Substitutions in an antibody Fv designed against the head-tail adaptor

A tryptophan on a β-strand of the head-tail adaptor lay at the centre of the site covered by this antibody Fv. Around it were a hydrophobic patch, several acidic side chains and the target's N-terminus. All structures and binding effects described here were computed, and confirming them would take experiments.

Target sequence: MSTFTILKYDKTGKRNSLGQIIHDFQESSTFDGWIDFLGGEESNAQNAITADSTHIIITFETSLEISISDRVRFKDRDYEVTYVDNPMELDDHLEIFLKAVG

Starting design: VH: EVQLVESGGGLVQPGRSLRLSCTASGFTRSNEIMSWVRQAPGKGLEWVAEILPKKLFLHTEYAESVKGRFTISRDDSKSIVYLQMNSLRTEDTALYYCTRATLRKRSGEVRFYLFMDVWGKGTTVTVSS VL: DIQMTQSPSSVSASVGDRVTITCRASQSISYSLNWYQQKPGKAPKLLIYAADELESGVPSRFSGSGSGTDFTLTISSLQPEDFASYFCQQNYMSPRTFGGGTKVEME

Predicted starting complex, target first:
């Protein structure tokens, strides 16, 4: 199990040379889970919504506030959130689908 | 009562393979996180591997020292967890424990904390020429 | 990997003594620290999870404290059955690393 950081796009508190507020992905909160590649049976069972995803995070933190507008940082790598699923709406765990940035 | 019994340990030469088994009784294991932890003679504890249940995609994680050589797997129909150990080295000599990991919250928190609440008695692996 | 530095490596003590064992993480692990007791020839047994949460059935003379990088296990009044080895374990990230252990032995 590992700890992941949620990045949210928001004001940085900094300004560029034109005085405009700079927006960027900033660290917000953390959560625990497991990260894996989508190269096995899940890749074969995925629908079109998850087709671009390279990784999945599994977490028991079902109240986590995370959406497709967010990113996740892990071991100095950033991932775009492509889909968040609560399987069968059971509130047992979340499946967070990711695409590696770059 | 939940019990874990390891088997399959023994004396093997370096470079050989061995498969450990962990049989669970007293409860269905299909929803449990299972792990292996080893202890070299007179030494401390070293986490080896863990496997998540099928509903969590049978996700596995390994210690760097065993990655690529060891494979953890499970057969929930038989309530058995396996550790396939390939390319064994003398530093793999240890007592191998099977463990169940569980998750609990701290008071007033929403985060879960993982720990090993059930341990088997262990099975001894000796890698020697 | 997160290294766990546990000290002392051993302590000689008498029944009734207060025993303090420390564990230091190489980076912040929040409250993700467990304590295990291991008696000779036996499997480890969970004492404390999440730094300070006492496992059911563990005597109240055991307590845990700390967060971040510095953690402490305290036995307030040592009993004969407490002579054993003690291990901390971080569970913040894989690989889940143990401290080197502390042997508590009779003086």
């Amino acid at each position: 199990m590992s700890t992941f950081t949620i990045l949210k796009y928001d004001k940085t508190g900094k300004r560029n040379s034109l005085g405009q507020i700079i927006h960027d992905f900033q660290e917000s909160s953390t959560f625990d889970g497991w990260i894996d590649f989508l190269g096995g049976e899940e890749s074969n069972a995925q629908n079109a919504i998850t087709a671009d995803s390279t990784h999945i995070i599994i977490t028991f933190e079902t109240s986590l506030e995370i959406s497709i507008s967010d990113r996740v940082r892990f071991k100095d790598r950033d991932y775009e959130v492509t889909y968040v699923d609560n399987p069968m709406e059971l509130d047992d765990h979340l499946e967070i689908f990711l695409k590696a940035v770059g | 009562e939940v019990q874990l019994v390891e088997s399959g340990g023994g004396l093997v030469q370096p470079g050989r393979s061995l498969r450990l088994s962990c049989t669970a009784s007293g409860f269905t294991r299909s929803n449990e996180i299972m792990s292996w932890v080893r202890q070299a003679p007179g030494k401390g504890l070293e986490w080896v591997a863990e496997i998540l249940p099928k509903k969590l995609f049978l996700h596995t994680e390994y210690a760097e020292s065993v990655k690529g050589r060891f494979t953890i797997s499970r057969d929930d129909s038989k309530s058995i967890v396996y550790l396939q150990m390939n390319s064994l080295r003398t530093e793999d000599t240890a007592l191998y424990y099977c463990t169940r990991a569980t998750l609990r919250k701290r008071s007033g928190e929403v985060r879960f904390y993982l720990f090993m609440d059930v341990w088997g008695k262990g099975t001894t692996v000796t890698v020697s020429s | 990997d997160i290294q766990m530095t546990q000290s002392p490596s051993s302590v000689s003590a008498s029944v009734g003594d207060r025993v303090t064992i420390t564990c230091r993480a190489s980076q912040s692990i929040s409250y993700s620290l467990n304590w295990y007791q291991q008696k000779p020839g036996k499997a480890p047994k969970l004492l404390i999870y999440a730094a300070d949460e006492l496992e059911s059935g563990v005597p109240s003379r055991f307590s845990g404290s700390g967060s971040g990088t510095d953690f402490t296990l305290t036995i307030s009044s040592l009993q004969p059955e407490d002579f054993a080895s003690y291990f901390c374990q971080q569970n913040y990230m894989s690989p889940r690393t143990f401290g080197g252990g502390t042997k508590v032995e009779m003086e």

Residues were numbered sequentially along each chain, without an antibody numbering scheme. In the starting model, the tryptophan, target W34, was surrounded by heavy-chain I33, E50, L52, H59, E61 and L114. CDR-H2 also covered target I56, I58 and F60, while CDR-L3 lay along target M1 and T3. Each variant was made from the working design, meaning the best design so far, and compared with it.

(1) According to the model, heavy-chain R111N likely diminished binding. This CDR-H3 arginine had formed a salt bridge with target D32 and a hydrogen bond with target T30. The variant could not be placed reliably, but a short, neutral asparagine presumably could not replace the charge pairing.

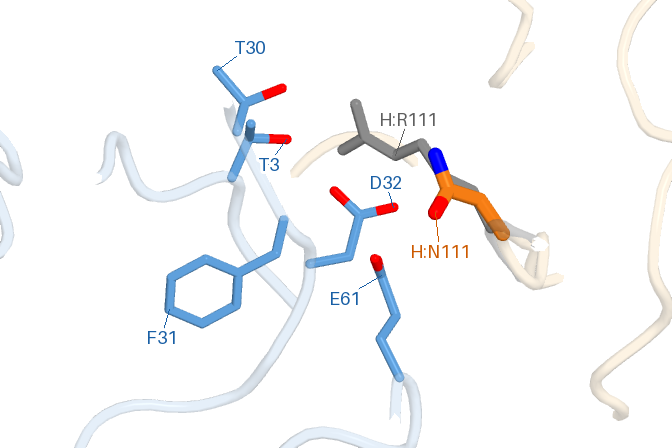
Heavy-chain R111N is overlaid on the earlier pose, with the old side chain in gray, the new one in orange and target residues, including T30 and D32, in blue. Only one of the repeated predictions is pictured each time, with dashes for its possible hydrogen bonds; the discussion ignores those that don't recur across predictions.

(2) For heavy-chain F57N, the predicted consequence was poorer binding. The CDR-H2 phenylalanine had rested against target E42, I56, I58 and E95. No dependable complex emerged with asparagine, whose small polar amide was probably a poor partner for the isoleucines.

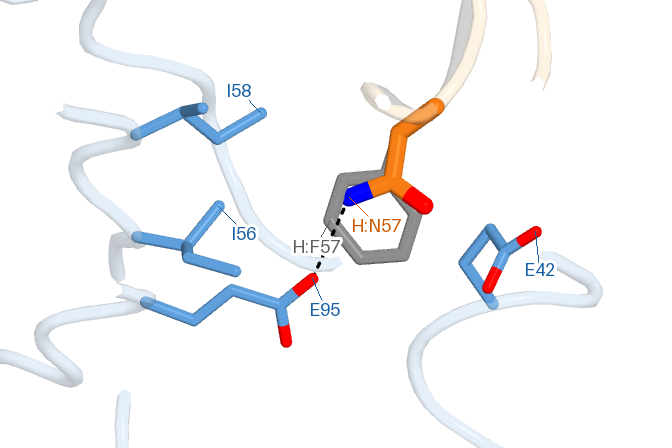
Heavy-chain F57N is shown with target E42, I56, I58 and E95.

(3) The heavy-chain R111Y variant, set against the working design, was a weaker predicted binder. Its position on the target was uncertain. Tyrosine offered bulk and a hydroxyl but, like asparagine, no charge, suggesting that target D32 favored a positive partner.

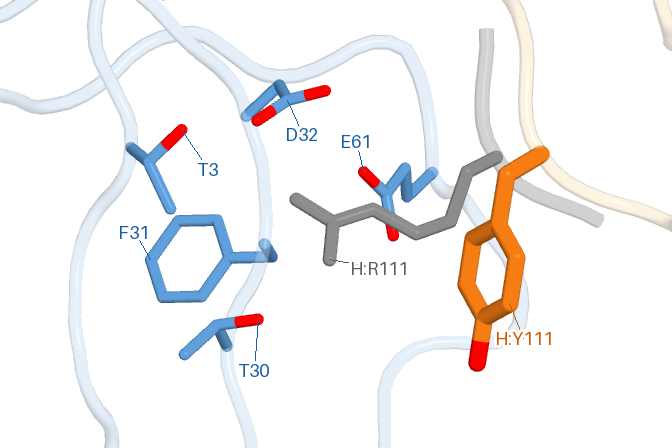
Heavy-chain R111Y is overlaid on the earlier pose near target T30 and D32.

(4) After heavy-chain F57N, V110S and F112V, the Fv was predicted to bind more loosely. In CDR-H3, F112 had leaned on target F60, whereas V110 had only grazed target E61 and S63. The new contacts were unresolved. Because F57N was unfavorable alone, the other substitutions could not be judged.

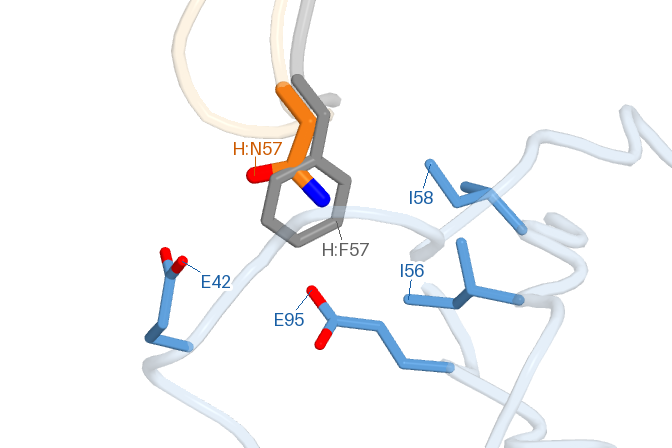
Heavy-chain F57N appears beside target E42, I56, I58 and E95.

(5) The model indicated that heavy-chain L52M, H59V and L103M together likely reduced binding. L52 and H59 in CDR-H2 had flanked target W34, and L103 in CDR-H3 had met target F60. Valine could not keep the histidine's hydrogen bond to target D36, a possible cost, but without a reliable structure or separate tests the cause remained open.

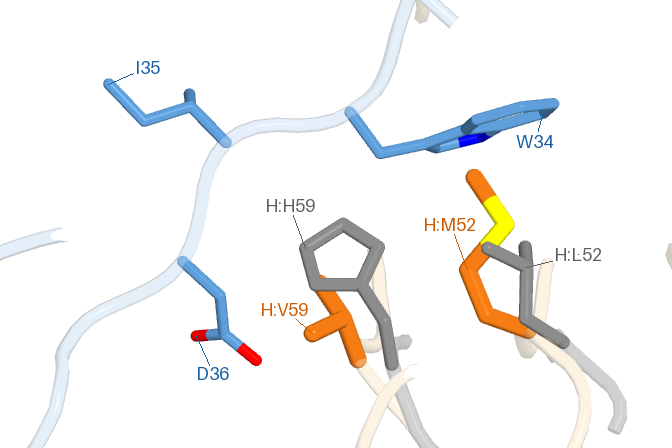
Heavy-chain H59V and L52M are overlaid on the earlier pose near target W34, I35 and D36.

(6) With heavy-chain K55T, F57Y and R111N, computed binding worsened. K55 in CDR-H2 had formed a salt bridge with target D92, as R111 had with target D32, and neutral replacements could form neither. Whether tyrosine still covered target I56 and I58 was unclear, since the variant had no settled placement. R111N alone might have accounted for the decline.

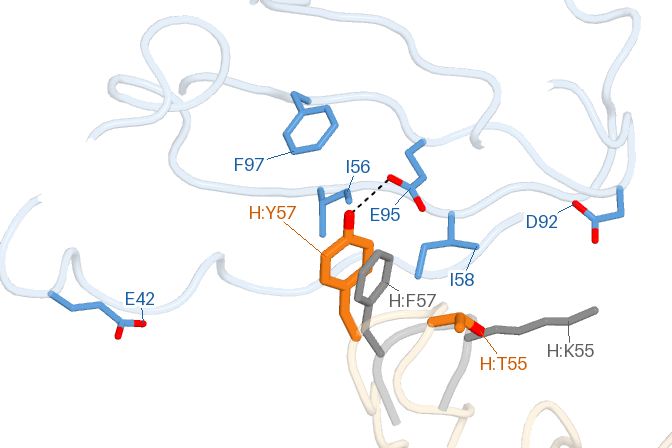
Heavy-chain F57Y and K55T are shown with target I56, I58, D92 and E95.

(7) Compared with the working design, the heavy-chain L56N variant was modelled as a weaker binder. This CDR-H2 leucine had nestled among target I58, F60 and H93. The new geometry was uncertain, but the similar size of asparagine pointed to polarity as the problem on this largely nonpolar surface.

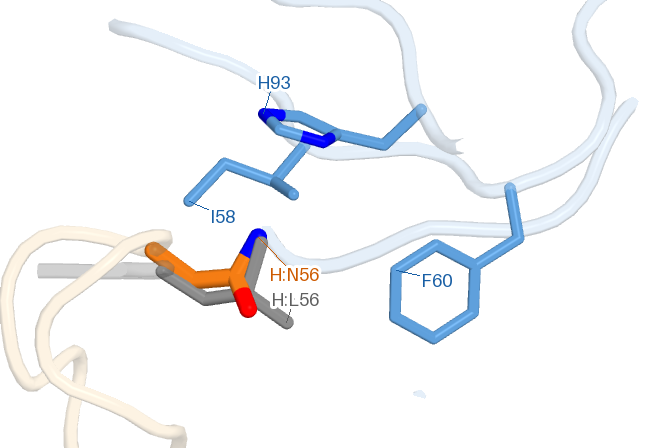
Heavy-chain L56N is shown with target I58, F60 and H93.

(8) After heavy-chain E50H, the Fv was expected to bind more loosely. The CDR-H2 glutamate had hydrogen-bonded to target W34 and the backbone of target M1. No trustworthy arrangement was found for histidine, whose ring probably could not reproduce the carboxylate's acceptor geometry.

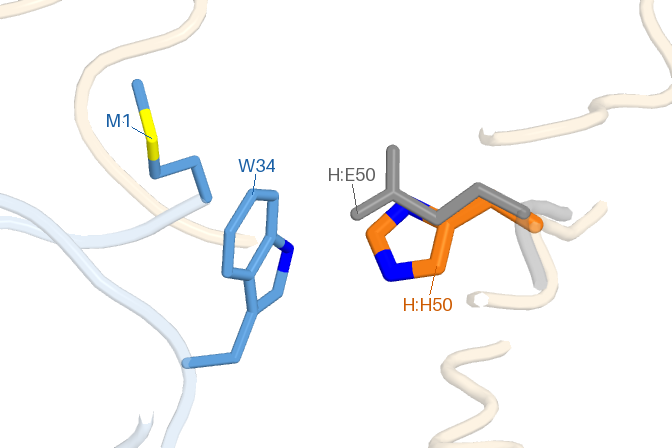
Heavy-chain E50H is shown with target M1 and W34.

(9) By the model's account, heavy-chain L52I likely diminished binding. Leucine had lain against target W34, and the isoleucine variant could not be positioned with confidence. As the residues are isomers, side-chain shape appeared to matter beside the indole ring.

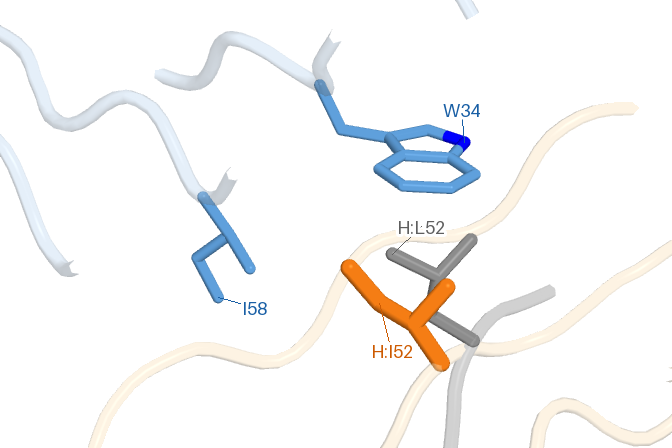
Heavy-chain L52I is shown with target W34 and I58.

(10) For heavy-chain H59Y, the computed result was weaker binding. Histidine had touched target W34 and D36 and hydrogen-bonded to the latter. The longer tyrosine may have been unable to preserve that fit, although its contacts were undetermined. The starting sequence remained the working design.

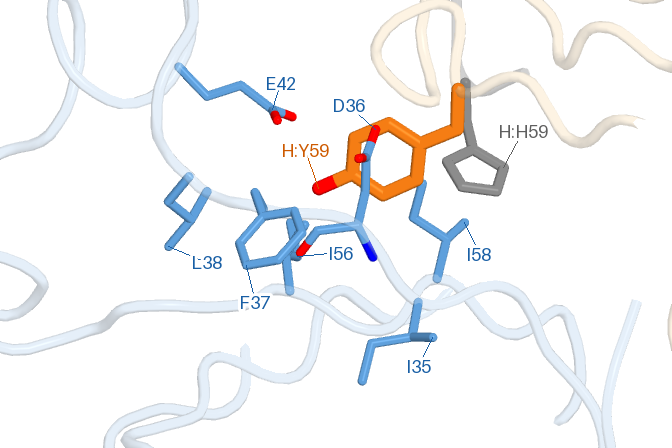
Heavy-chain H59Y is overlaid on the earlier pose near target I35, D36 and L38.

(11) The light-chain R96Y variant, set against the working design, was a far stronger predicted binder. At this CDR-L3 position, arginine and tyrosine alike lay against target M1 and hydrogen-bonded to its backbone. Elsewhere, heavy-chain F112 gained contact with target E61, and heavy-chain R111 lost its hydrogen bond to target T30. These shifts did not explain so large a gain, though removing a positive charge near the target's N-terminal amino group may have helped. R96Y was carried forward.

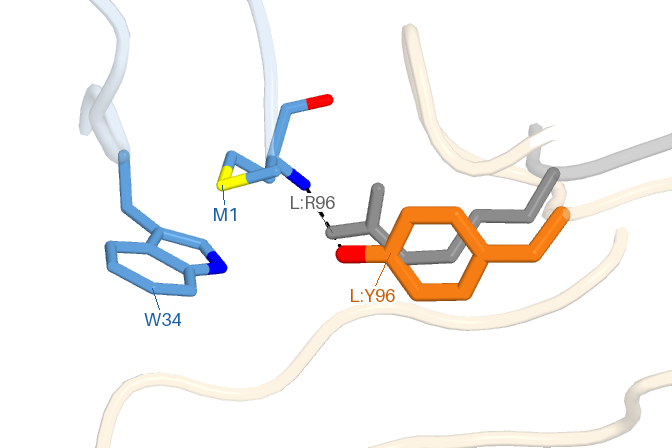
Light-chain R96Y is shown with target M1 and W34.

(12) After heavy-chain R111Y with light-chain Y92L and S94W, the Fv was predicted to bind far more loosely. In the working design, R111 had paired with target D32 and hydrogen-bonded to target T3. In CDR-L3, S94 had hydrogen-bonded to the backbone of target M1, while Y92 only brushed target M1 and T3. No reliable complex emerged. Loss of the arginine, already unfavorable alone, may have been compounded by tryptophan crowding the N-terminus.

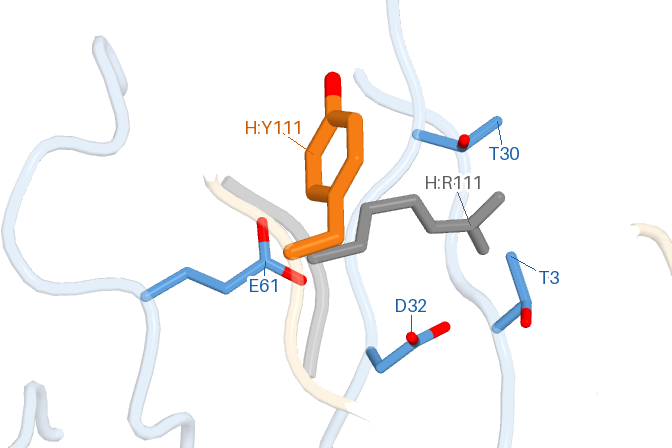
Heavy-chain R111Y is overlaid on the earlier pose near target T3, T30 and D32.

(13) According to the model, heavy-chain E50M and L52W with light-chain S94Y likely diminished binding greatly. E50 had hydrogen-bonded to target W34, L52 had pressed against it, and S94 had held the backbone of target M1. Losing the carboxylate and adding bulky rings were both plausible causes, but the variant's placement was too uncertain to distinguish them.

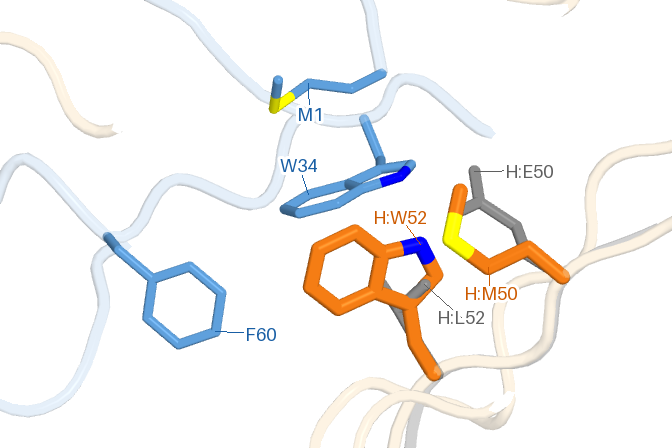
Heavy-chain L52W and E50M are overlaid on the earlier pose near target M1, W34 and F60.

(14) For light-chain Y92L alone, the predicted consequence was improved binding. Like tyrosine, leucine only skimmed target M1 and T3, although it also brushed target D32. Heavy-chain R111 regained its hydrogen bond to target T30, so the benefit may have been indirect. Y92L joined the working design and seemed unlikely to have caused the decline in variant 12.

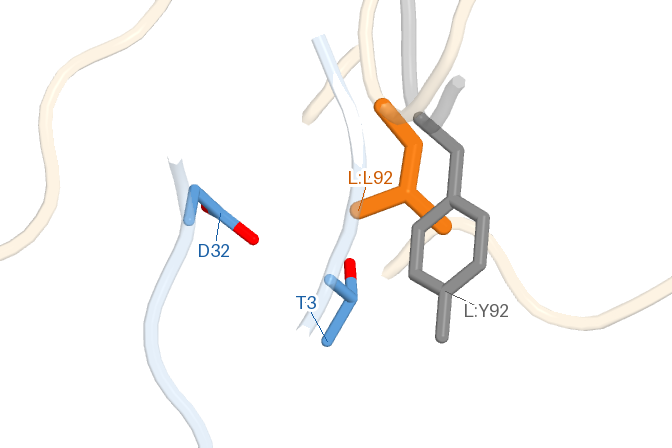
Light-chain Y92L is shown with target T3 and D32.

(15) The variant combining heavy-chain F57W and L103A with light-chain N91S was modelled as a stronger binder than the working design. Tryptophan kept the contacts with target I56, I58 and E95, reached target L38 and F97, and hydrogen-bonded to target E95. Alanine retained target F60 but gave up target W34, and light-chain position 91 remained marginal to target M1. Heavy-chain I33 also gained contact with target F60, and heavy-chain F112 with target M1 and D32. The broader indole was a plausible contributor, though it was not tested alone. All three substitutions were kept.

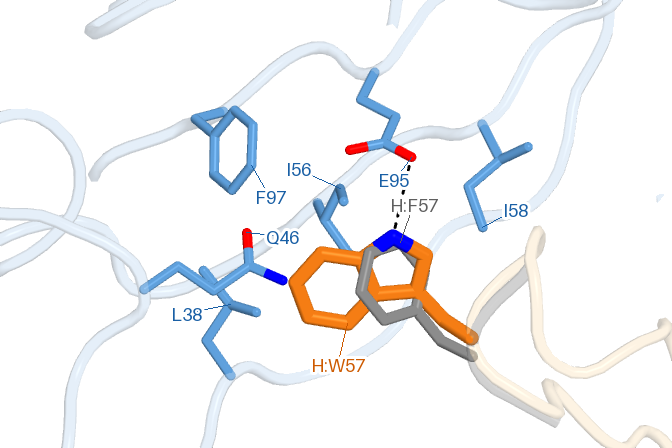
Heavy-chain F57W is shown with target L38, I56, I58, E95 and F97.

(16) After light-chain M93W, the modelled Fv bound about as before. The CDR-L3 methionine had scarcely reached target M1, whereas tryptophan lay against target S2 and hydrogen-bonded to target T3. The added contacts brought no evident benefit, and the substitution was not retained.

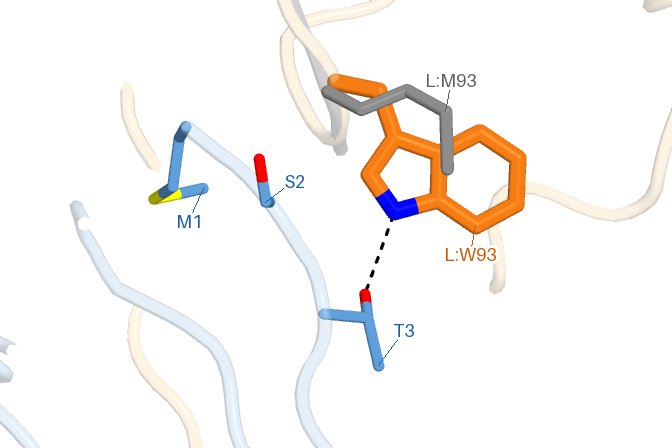
Light-chain M93W is shown with target M1, S2 and T3.

(17) The model indicated that heavy-chain W57F with light-chain L92N and Y96L likely reduced binding. Phenylalanine lost target L38 and F97 and the hydrogen bond to target E95. Position 92, already peripheral, kept only a faint contact with target M1, and L96 had no stable contact in place of tyrosine's hold on that methionine. The losses at 57 and 96 could each have contributed. The working design was unchanged.

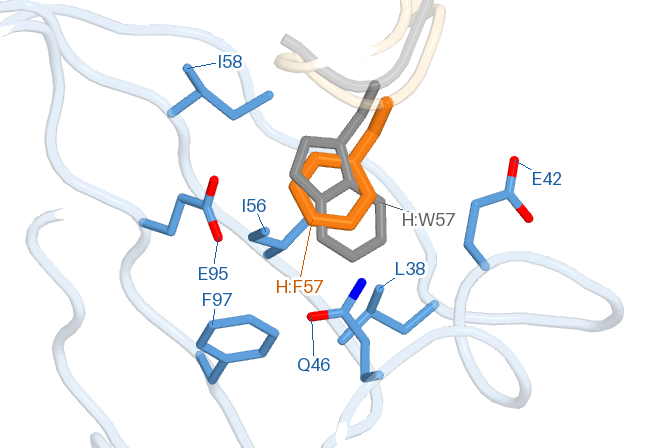
Heavy-chain W57F is shown with target L38, I56, I58, E95 and F97.

The best design overall was variant 15, carrying heavy-chain F57W and L103A and light-chain N91S, Y92L and R96Y. Its predicted binding was far better than that of the starting design, and its interface was modelled with confidence.

Final design: VH: EVQLVESGGGLVQPGRSLRLSCTASGFTRSNEIMSWVRQAPGKGLEWVAEILPKKLWLHTEYAESVKGRFTISRDDSKSIVYLQMNSLRTEDTALYYCTRATARKRSGEVRFYLFMDVWGKGTTVTVSS VL: DIQMTQSPSSVSASVGDRVTITCRASQSISYSLNWYQQKPGKAPKLLIYAADELESGVPSRFSGSGSGTDFTLTISSLQPEDFASYFCQQSLMSPYTFGGGTKVEME

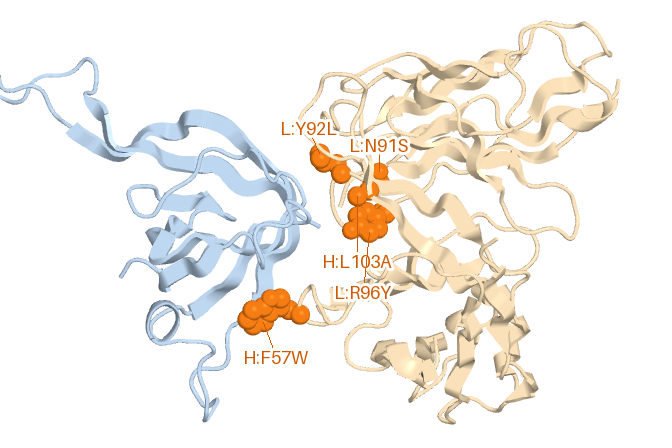
The final complex is shown with the target in pale blue, the Fv in pale orange and side chains that differ from the start as orange spheres.

Overall, the predictions favored a close-fitting enclosure for target W34, with nonpolar heavy-chain I33, L52, F112 and L114, a hydrogen-bond acceptor in heavy-chain E50, and heavy-chain H59 bridging to target D36. Over the hydrophobic patch around target I58, they favored leucine at heavy-chain 56 and an aromatic ring at 57, tryptophan in the best combination. Positive heavy-chain R111 and K55 matched target D32 and D92, although only the arginine was tested alone. At target M1, the clearest preference was for tyrosine over arginine at light-chain 96, accompanied by a small serine at light-chain 94 and leucine at the peripheral light-chain 92. The predictions argued against placing polar residues on the hydrophobic patch, removing the charge opposite target D32, or changing the branching or bulk of heavy-chain residues 50, 52 and 59 around target W34.